Researcher: The target is a DUF7710 domain-containing protein from Deinococcus: MNEVWIFHAEQAQLASGVFSTREQAEAWIRRHGLTGLLTSYPLDEGLYDWAVTHSPFRPKRSEHTTPTFIGRFTSAYRPHEHYRDGRPV

The starting nanobody, numbered sequentially, is: EVQLVESGGGLVQAGGSLRLSCAASGFTSDFIKMGWYRQAPGKQRVVVASIFFLGSTFYSNSVKGRFTISRDNAKNTVYLQMNSLKPEDTAVYYCAKYEYEPSDDGWTEYAYWGQGTQVTVSS

The two are predicted to dock like this:
């Protein structure tokens, strides 16, 4: 298993579900009629490190290598889908 | 100027197949996510399929196993192969290309849309 699927409800600060497969996450979202974002995350690898290695992102400014930037980094190159009332949108 | 042009729609009998194309031009941004959406008369536009930079795909439950999204990087074109068509698949199909802006809490997503292509499936 090289990835997990993480659900953030709309406007939530914290994730509320972590799933080993997209299908399990989608079934849970559908069952409860949830609204939010489902995103794939690499297992045991930070998103910044993943992005530098596996996506077109390259640090081009000094701020791109600071702890603040790295700790807050997320990547749109990870598969992600939006849901509203349990349905993908 | 950026442009998405859908083609390949038409009238087909139930059980038939169609292949939609979406040609993207004028974009200077990297490919991250493109998708197909559809809108039946009087209904909300809904996602059909998405394809991501590294080739992963998503399908709505109503089309899984029947539709396939694919991409030709050399032509900047995304396709939707639609097999085993049903009258319920009748809709205007739209291509979308997503753009992303960094934000304090991640990224903001917005989409460019094509003008759509009509698919009509008769029984």
């Amino acid at each position: 298993m090289n990835e997990v699927w993480i659900f953030h409800a709309e406007q939530a600060q914290l994730a509320s579900g972590v799933f080993s497969t997209r299908e399990q996450a989608e079934a849970w979202i559908r069952r409860h009629g949830l609204t939010g974002l489902l995103t794939s995350y690499p297992l045991d690898e930070g998103l910044y490190d993943w992005a530098v290695t596996h996506s077109p992102f390259r640090p081009k400014r000094s701020e791109h290598t600071t702890p603040t930037f790295i700790g807050r980094f997320t990547s749109a190159y990870r598969p992600h889908e939006h849901y509203r009332d349990g349905r993908p949108v | 100027e950026v442009q998405l042009v859908e083609s390949g729609g038409g009238l087909v009998q139930a059980g038939g197949s169609l292949r939609l194309s979406c040609a993207a031009s004028g974009f200077t941004s990297d490919f991250i996510k493109m998708g197909w959406y559809r809108q039946a008369p009087g209904k909300q536009r809904v996602v059909v399929a998405s394809i991501f930079f590294l080739g992963s795909t998503f399908y709505s439950n109503s089309v899984k196993g029947r539709f396939t999204i694919s991409r030709d990087n050399a032509k900047n074109t995304v396709y939707l192969q639609m097999n085993s068509l049903k009258p319920e698949d009748t809709a205007v199909y739209y291509c979308a290309k997503y753009e992303y802006e960094p934000s304090d809490d991640g990224w903001t997503e917005y989409a460019y849309w094509g003008q759509g292509t009509q698919v009509t499936v008769s029984s």

Modeller: All structures and binding outcomes here are predicted, not measured.

Researcher: Binder Ile32 touches target Ala76 and Tyr77; Phe58 touches target Arg22, Glu26, Glu81 and Pro88; Trp107 touches target Ser75 and Ala76. True or false: I32V, F58M and W107Y together favor binding.

Modeller: False; they are predicted to disfavor it. Val32 keeps its partners and Met58 reaches target Trp5, Pro79 and His80, but Tyr107 only grazes target Thr74. Binder Lys33 and Ser50 lose their bonds to target Glu81, a plausible cost.

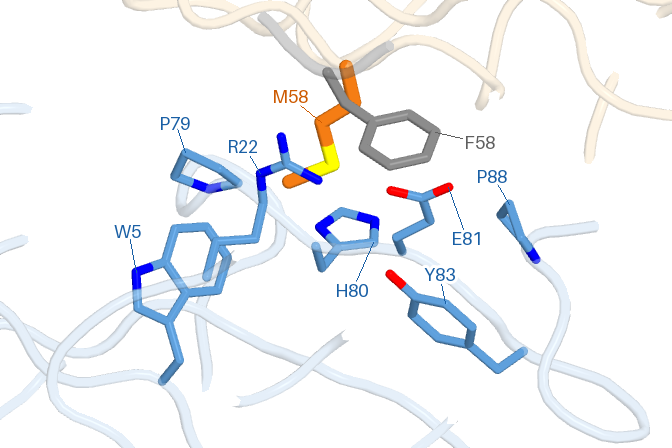
F58M near target Trp5, Arg22 and Glu81, with the old side chain gray, the new orange and target residues blue. The close-ups each come from a single predicted structure, whose polar contacts are dashed; a bond that most other predictions lack is treated as absent in the text.

Researcher: Binder Tyr100 contacts target Ala76 and hydrogen-bonds to His80. Would Y100N hold more firmly?

Modeller: No, less firmly, by prediction. Asn100 just brushes target Tyr77, and binder Lys33 loses its salt bridge. The ring may help seat its neighbors.

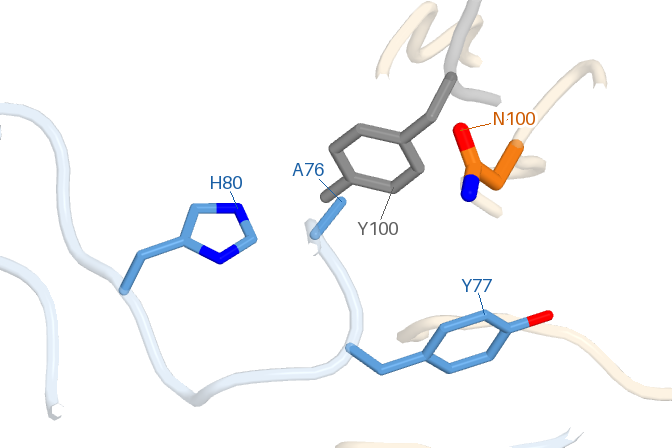
Y100N beside target Ala76, Tyr77 and His80.

Researcher: Binder Leu54 meets target Trp50, Thr57's backbone bonds to target Arg22, and Phe58 also contacts that arginine. What about L54W, T57D and F58N?

Modeller: Expect much weaker binding. No reliable pose emerges, so the cause is unclear.

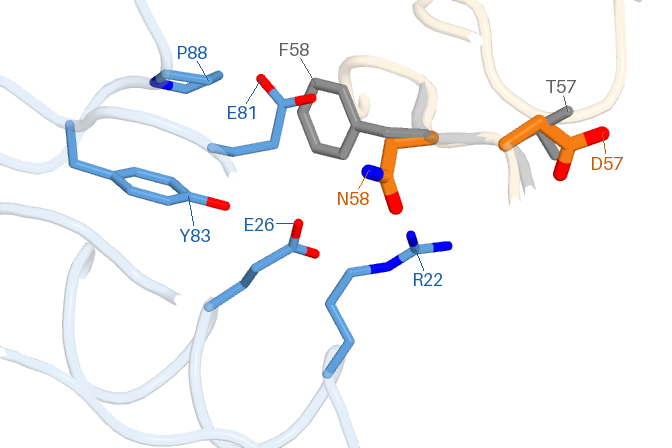
F58N and T57D laid onto the earlier pose, near target Arg22, Glu26 and Glu81.

Researcher: Binder Phe31 only skims target Tyr77. True or false: F31Y boosts affinity.

Modeller: True, predicted affinity rises, and this candidate becomes the current lead. Tyr31 makes no lasting contact, but binder Leu54 gains target Ser55 and Tyr77, and binder Ser56 gains target Pro79. The benefit seems indirect, perhaps through loop positioning.

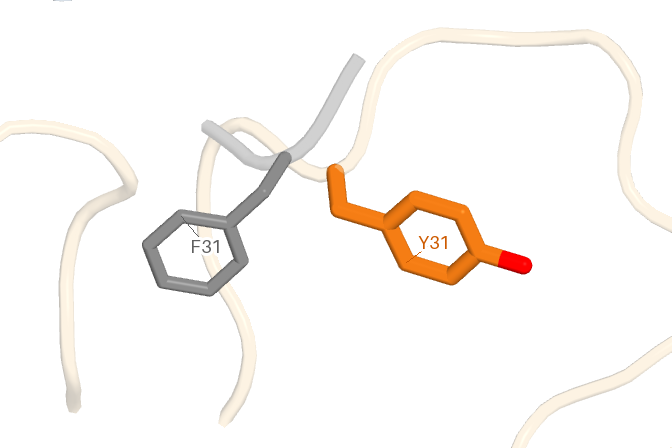
F31Y, with no target residue close enough to draw.

Researcher: Binder Ile32 sits against target Ala76 and Tyr77, Ser50 bonds to target Glu81, and Phe58 now covers target Glu81 and Pro88. Evaluate I32Y, S50A and F58A: better, worse or equivalent?

Modeller: Far worse as modelled, with no trustworthy pose. The alanines remove a hydroxyl and a ring while tyrosine adds bulk; any could matter.

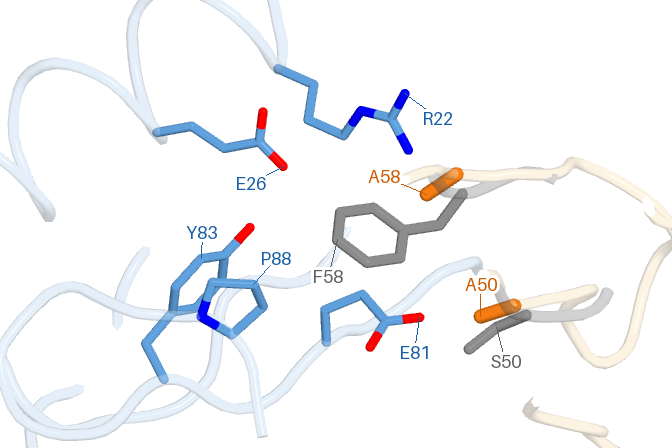
F58A and S50A laid onto the earlier pose, near target Glu81 and Pro88.

Researcher: Binder Trp107 now spans target Leu37, Thr74, Ser75, Ala76 and His80; Glu109 bonds to target His80 and His82. Do W107F and E109Y, with I32Y again, favor binding?

Modeller: No, predicted binding drops sharply, and the pose shifts. Tyr32 adds target His80, but Phe107 meets only target Phe73, and Tyr109 scarcely reaches target Ala76. Losing the histidine bonds probably contributes.

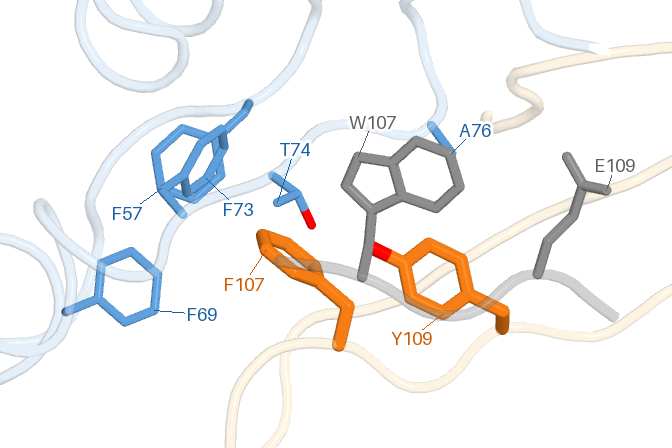
W107F and E109Y near target Phe73 and Ala76, with the old binder laid onto the new pose.

Researcher: Binder Leu54 contacts target Trp50, Ser55 and Tyr77; Thr57 bonds to target Arg22, and Glu109 to those histidines. Would L54N, T57I and E109Y grip more firmly?

Modeller: No, far less firmly in the model. The binder shifts: Asn54 grazes target His54, Ile57 has no stable partner, and Tyr109 rests against target His82. Lost nonpolar packing and hydrogen bonds may both count.

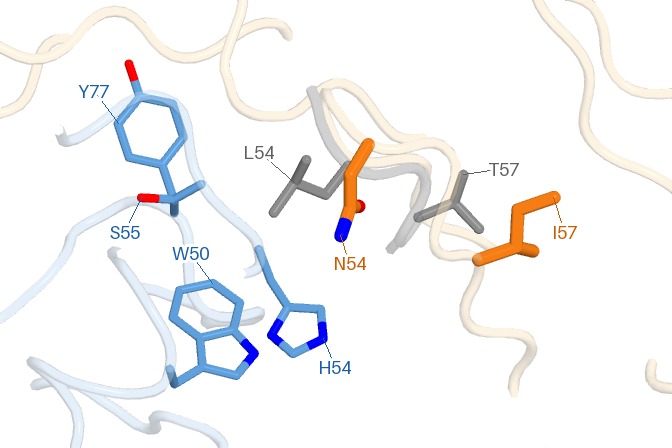
L54N and T57I with target Trp50, His54, Ser55 and Tyr77.

Researcher: Binder Phe58 covers target Glu81 and Pro88, while Tyr100 and Trp107 share target Ala76 and His80. What should I expect from F58P, Y100F and W107Y?

Modeller: Expect far weaker binding, with no dependable pose. Proline might distort its strand, and Phe100 lacks tyrosine's hydrogen-bonding hydroxyl.

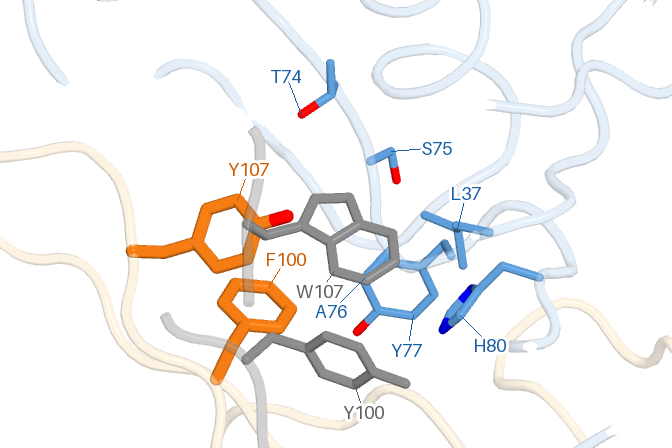
W107Y and Y100F laid onto the earlier pose, near target Ala76 and His80.

Researcher: F58W, W107Y and E109S alter the binder's contacts with target Pro88, Ala76 and His82, respectively. True or false: affinity rises.

Modeller: False; computed affinity falls steeply. Serine may be too short to reach the target histidines, but no pose is certain enough to tell.

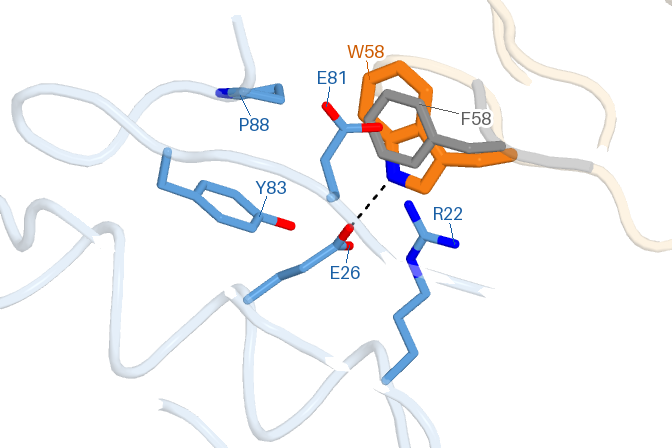
F58W near target Arg22, Glu81 and Pro88.

Researcher: Binder Trp107 stretches across target Leu37, Thr74 to Ala76, and His80. Is W107V alone better, worse or equivalent?

Modeller: Far worse, by prediction. Val107 merely brushes target Ala76, and binder Thr57 loses its bond to target Arg22. In this pose, valine seems too small to replace the indole.

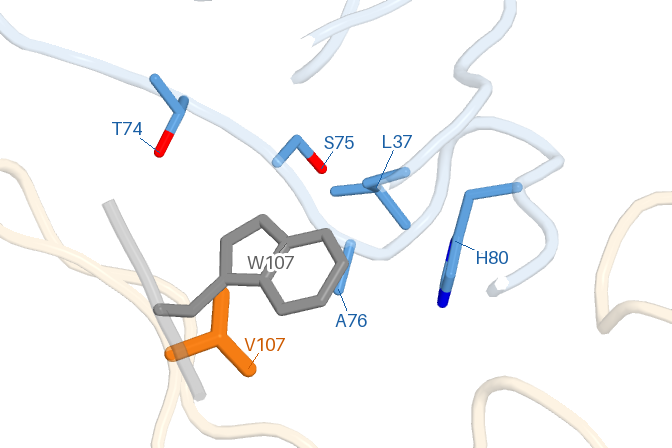
W107V with target Leu37, Thr74, Ala76 and His80.

Researcher: Binder Leu54, Phe58 and Tyr100 lean on target Trp50, Pro88 and His80, respectively. True or false: L54D, F58M and Y100P favor binding.

Modeller: False; the prediction strongly disfavors them. In a shifted pose, Asp54 skims target Pro79, Met58 meets target Trp5, Arg22 and Glu81, and Pro100 meets target Tyr77. Putting charge at a nonpolar contact could be one cost.

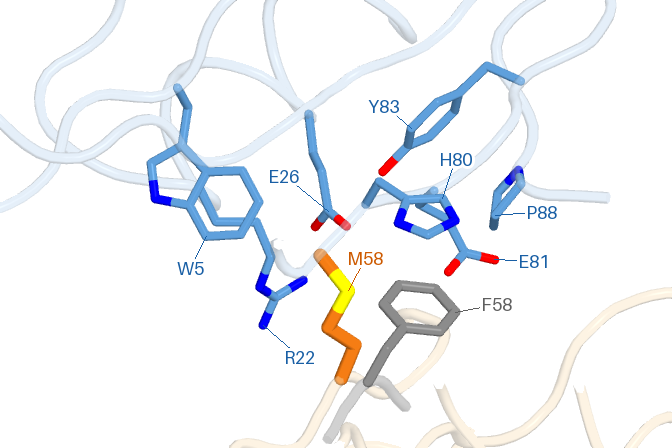
F58M near target Trp5, Arg22 and Glu81.

Researcher: Would F58M alone, replacing the ring against target Glu81 and Pro88, hold more firmly?

Modeller: No, less firmly, as computed. Met58 touches target Trp5, Arg22, Pro79, His80 and Glu81 but leaves Pro88, and binder Leu54 loses target Tyr77. These contacts don't clearly explain the decline.

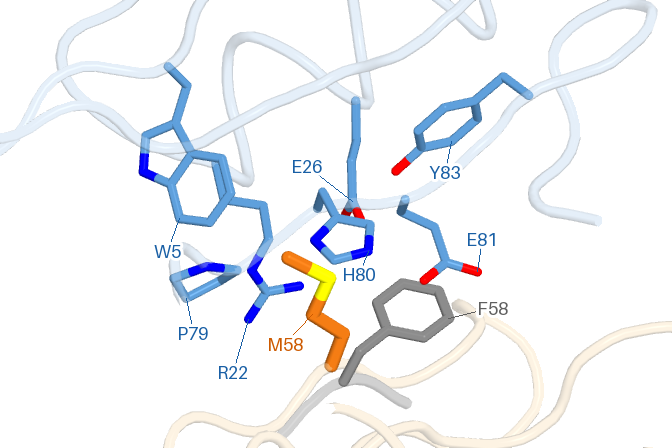
F58M among target Trp5, Arg22, Pro79, His80 and Glu81.

Researcher: Binder Asp30 bonds to target Tyr77, Phe52 lies against target Pro79 and His80, and Gly106 grazes target Thr74. What about D30F, F52Y and G106Q?

Modeller: Expect much weaker binding, without a credible pose. Phe30 cannot make aspartate's side-chain hydrogen bonds, though the edits' effects can't be separated.

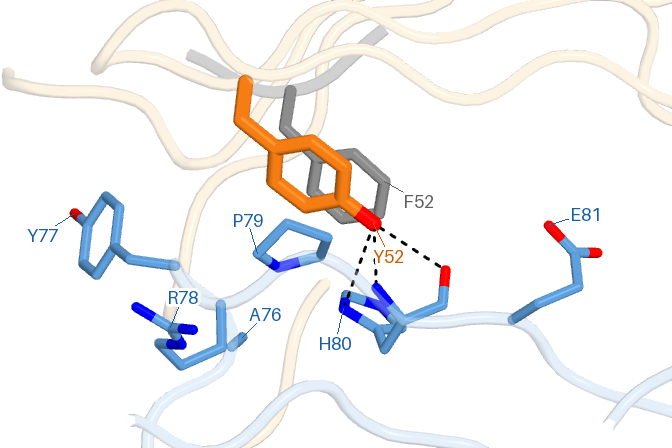
F52Y near target Pro79 and His80.

Researcher: Binder Ile32 contacts target Ala76 and Tyr77. True or false: I32V alone boosts affinity.

Modeller: False; predicted affinity plunges. Val32 keeps only target Ala76, and binder Asp30 and Lys33 lose hydrogen bonds to target Tyr77 and His80. Isoleucine's extra carbon may brace this loop, although valine keeps both partners in the first candidate.

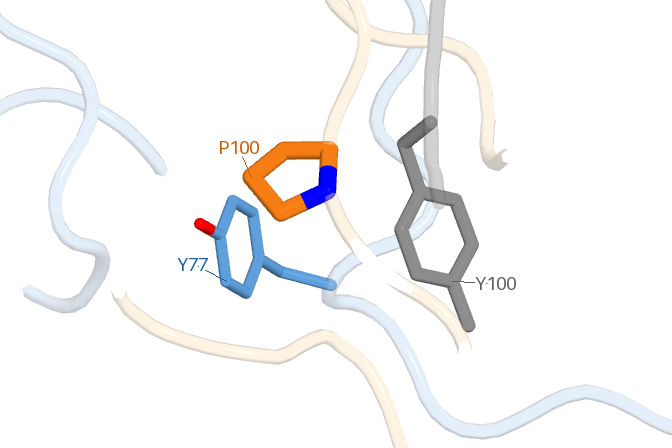
Y100P beside target Tyr77, with the old binder laid onto the new pose.

Researcher: Ahead of I32V in the order of candidates comes Y100P, made on the same current lead. It removes the ring touching target Ala76 and His80. Better, worse or equivalent?

Modeller: Worse, as modelled, though less severely than I32V. Pro100 meets target Tyr77, while binder Lys33 loses its hold on target His80 and Glu81, probably outweighing the new packing.

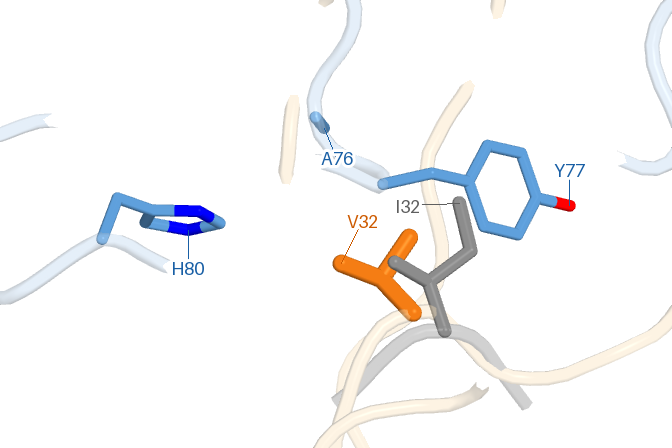
I32V beside target Ala76, Tyr77 and His80.

Researcher: Binder Gly106 hardly reaches target Thr74. True or false: G106T favors binding.

Modeller: False; predicted binding weakens. Thr106 finds no lasting partner, so contacts explain little. The loop may need glycine's flexibility.

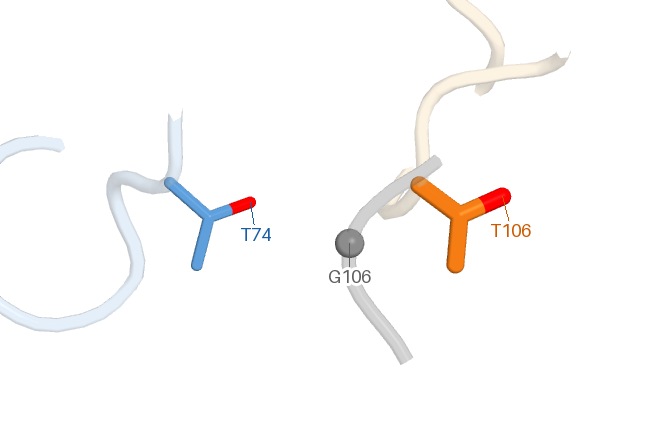
G106T near target Thr74.

Researcher: Binder Lys33 holds target His80 and Glu81, Ser50 bonds to that glutamate, and Asp104 skims target Arg72. Would K33R, S50R and D104Y hold more firmly?

Modeller: No, far less firmly by prediction, with no reliable pose. Two arginines might crowd target Glu81 despite their complementary charge.

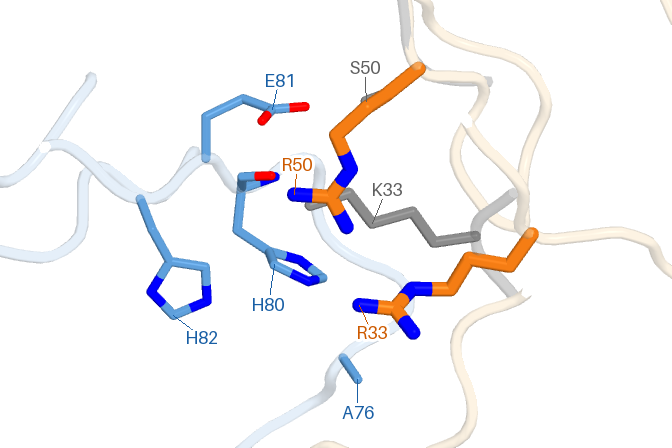
K33R and S50R laid onto the earlier pose, near target His80 and Glu81.

Researcher: Binder Phe58 still covers target Glu81 and Pro88, and Tyr100 and Trp107 share target Ala76 and His80. What should I expect from F58M, Y100P and W107V together?

Modeller: Expect stronger binding; this becomes the current lead, although each edit alone is unfavorable. The pose shifts. Val107 contacts target Phe57, Phe73, Ser75 and Tyr77, and pairs its backbone with target Thr74 and Ala76. Pro100 meets target Tyr77, Met58 reaches target Trp5 and Pro79, and binder Asn61 bonds to target Glu26. Removing both large CDR3 rings may let that loop lie like a strand along the target, which would suit valine.

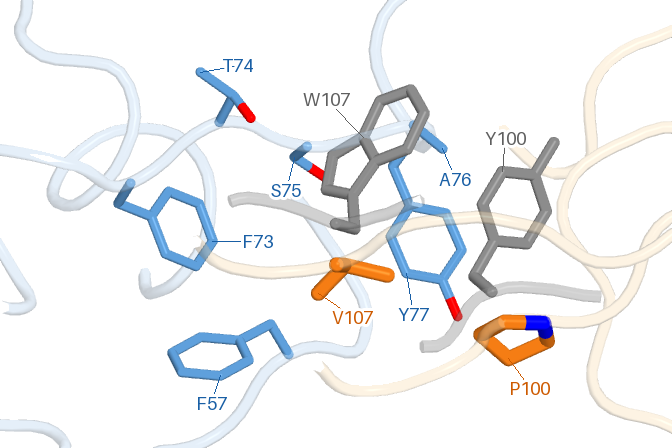
W107V and Y100P near target Phe57, Phe73 and Tyr77, with the old binder laid onto the new pose.

Researcher: Binder Leu54 touches target Trp50 and Ser55, Met58 nestles by target Trp5, and Glu109 bonds to target His80 and His82. True or false: L54Y, M58V and E109N boost affinity.

Modeller: False; computed affinity falls sharply, and no convincing pose remains. The shorter Val58 and Asn109 may miss their partners.

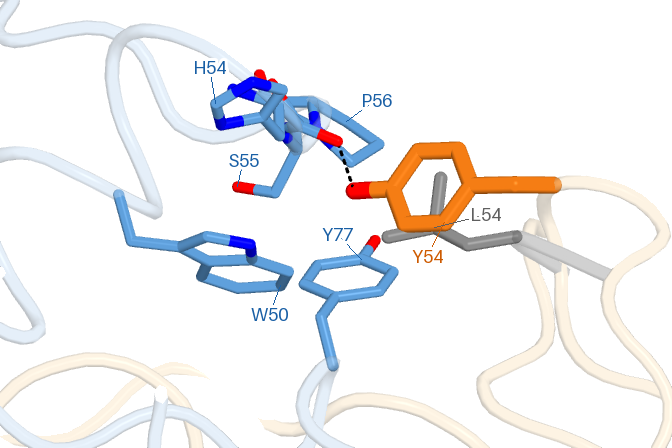
L54Y near target Trp50, Ser55 and Pro56.

Researcher: Which design is best overall?

Modeller: The one carrying F31Y, F58M, Y100P and W107V, predicted to bind far better than the start, with moderate confidence in its interface: EVQLVESGGGLVQAGGSLRLSCAASGFTSDYIKMGWYRQAPGKQRVVVASIFFLGSTMYSNSVKGRFTISRDNAKNTVYLQMNSLKPEDTAVYYCAKYEPEPSDDGVTEYAYWGQGTQVTVSS

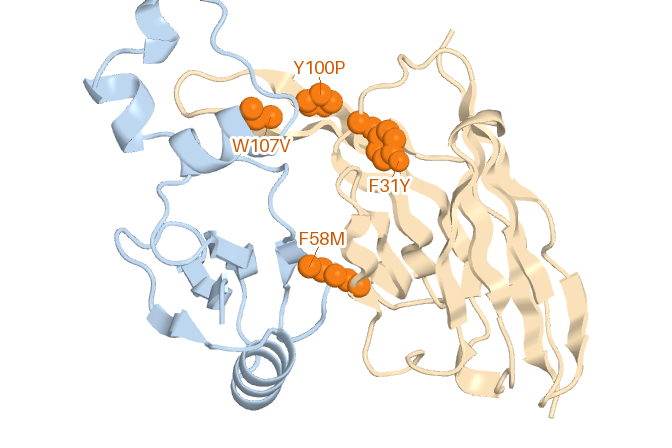
The final complex, target pale blue and binder pale orange, with side chains that differ from the start as orange spheres.

Researcher: What does this target want from a binder?

Modeller: The predictions favor nonpolar packing: binder Ile32 on target Ala76 and Tyr77, Phe52 on target Pro79 and His80, and Leu54 on target Trp50. They favor hydrogen bonds from binder Asp30 to target Tyr77, Lys33 to target His80, and Glu109 to target His80 and His82, with binder Tyr31 apparently helping indirectly. In CDR3, they favor compact Pro100 and Val107 with backbone pairing to target Thr74 and Ala76, alongside binder Met58. They disfavor introducing those three singly, shortening Ile32, putting threonine at Gly106, and the combinations tried that replace Leu54 or Glu109.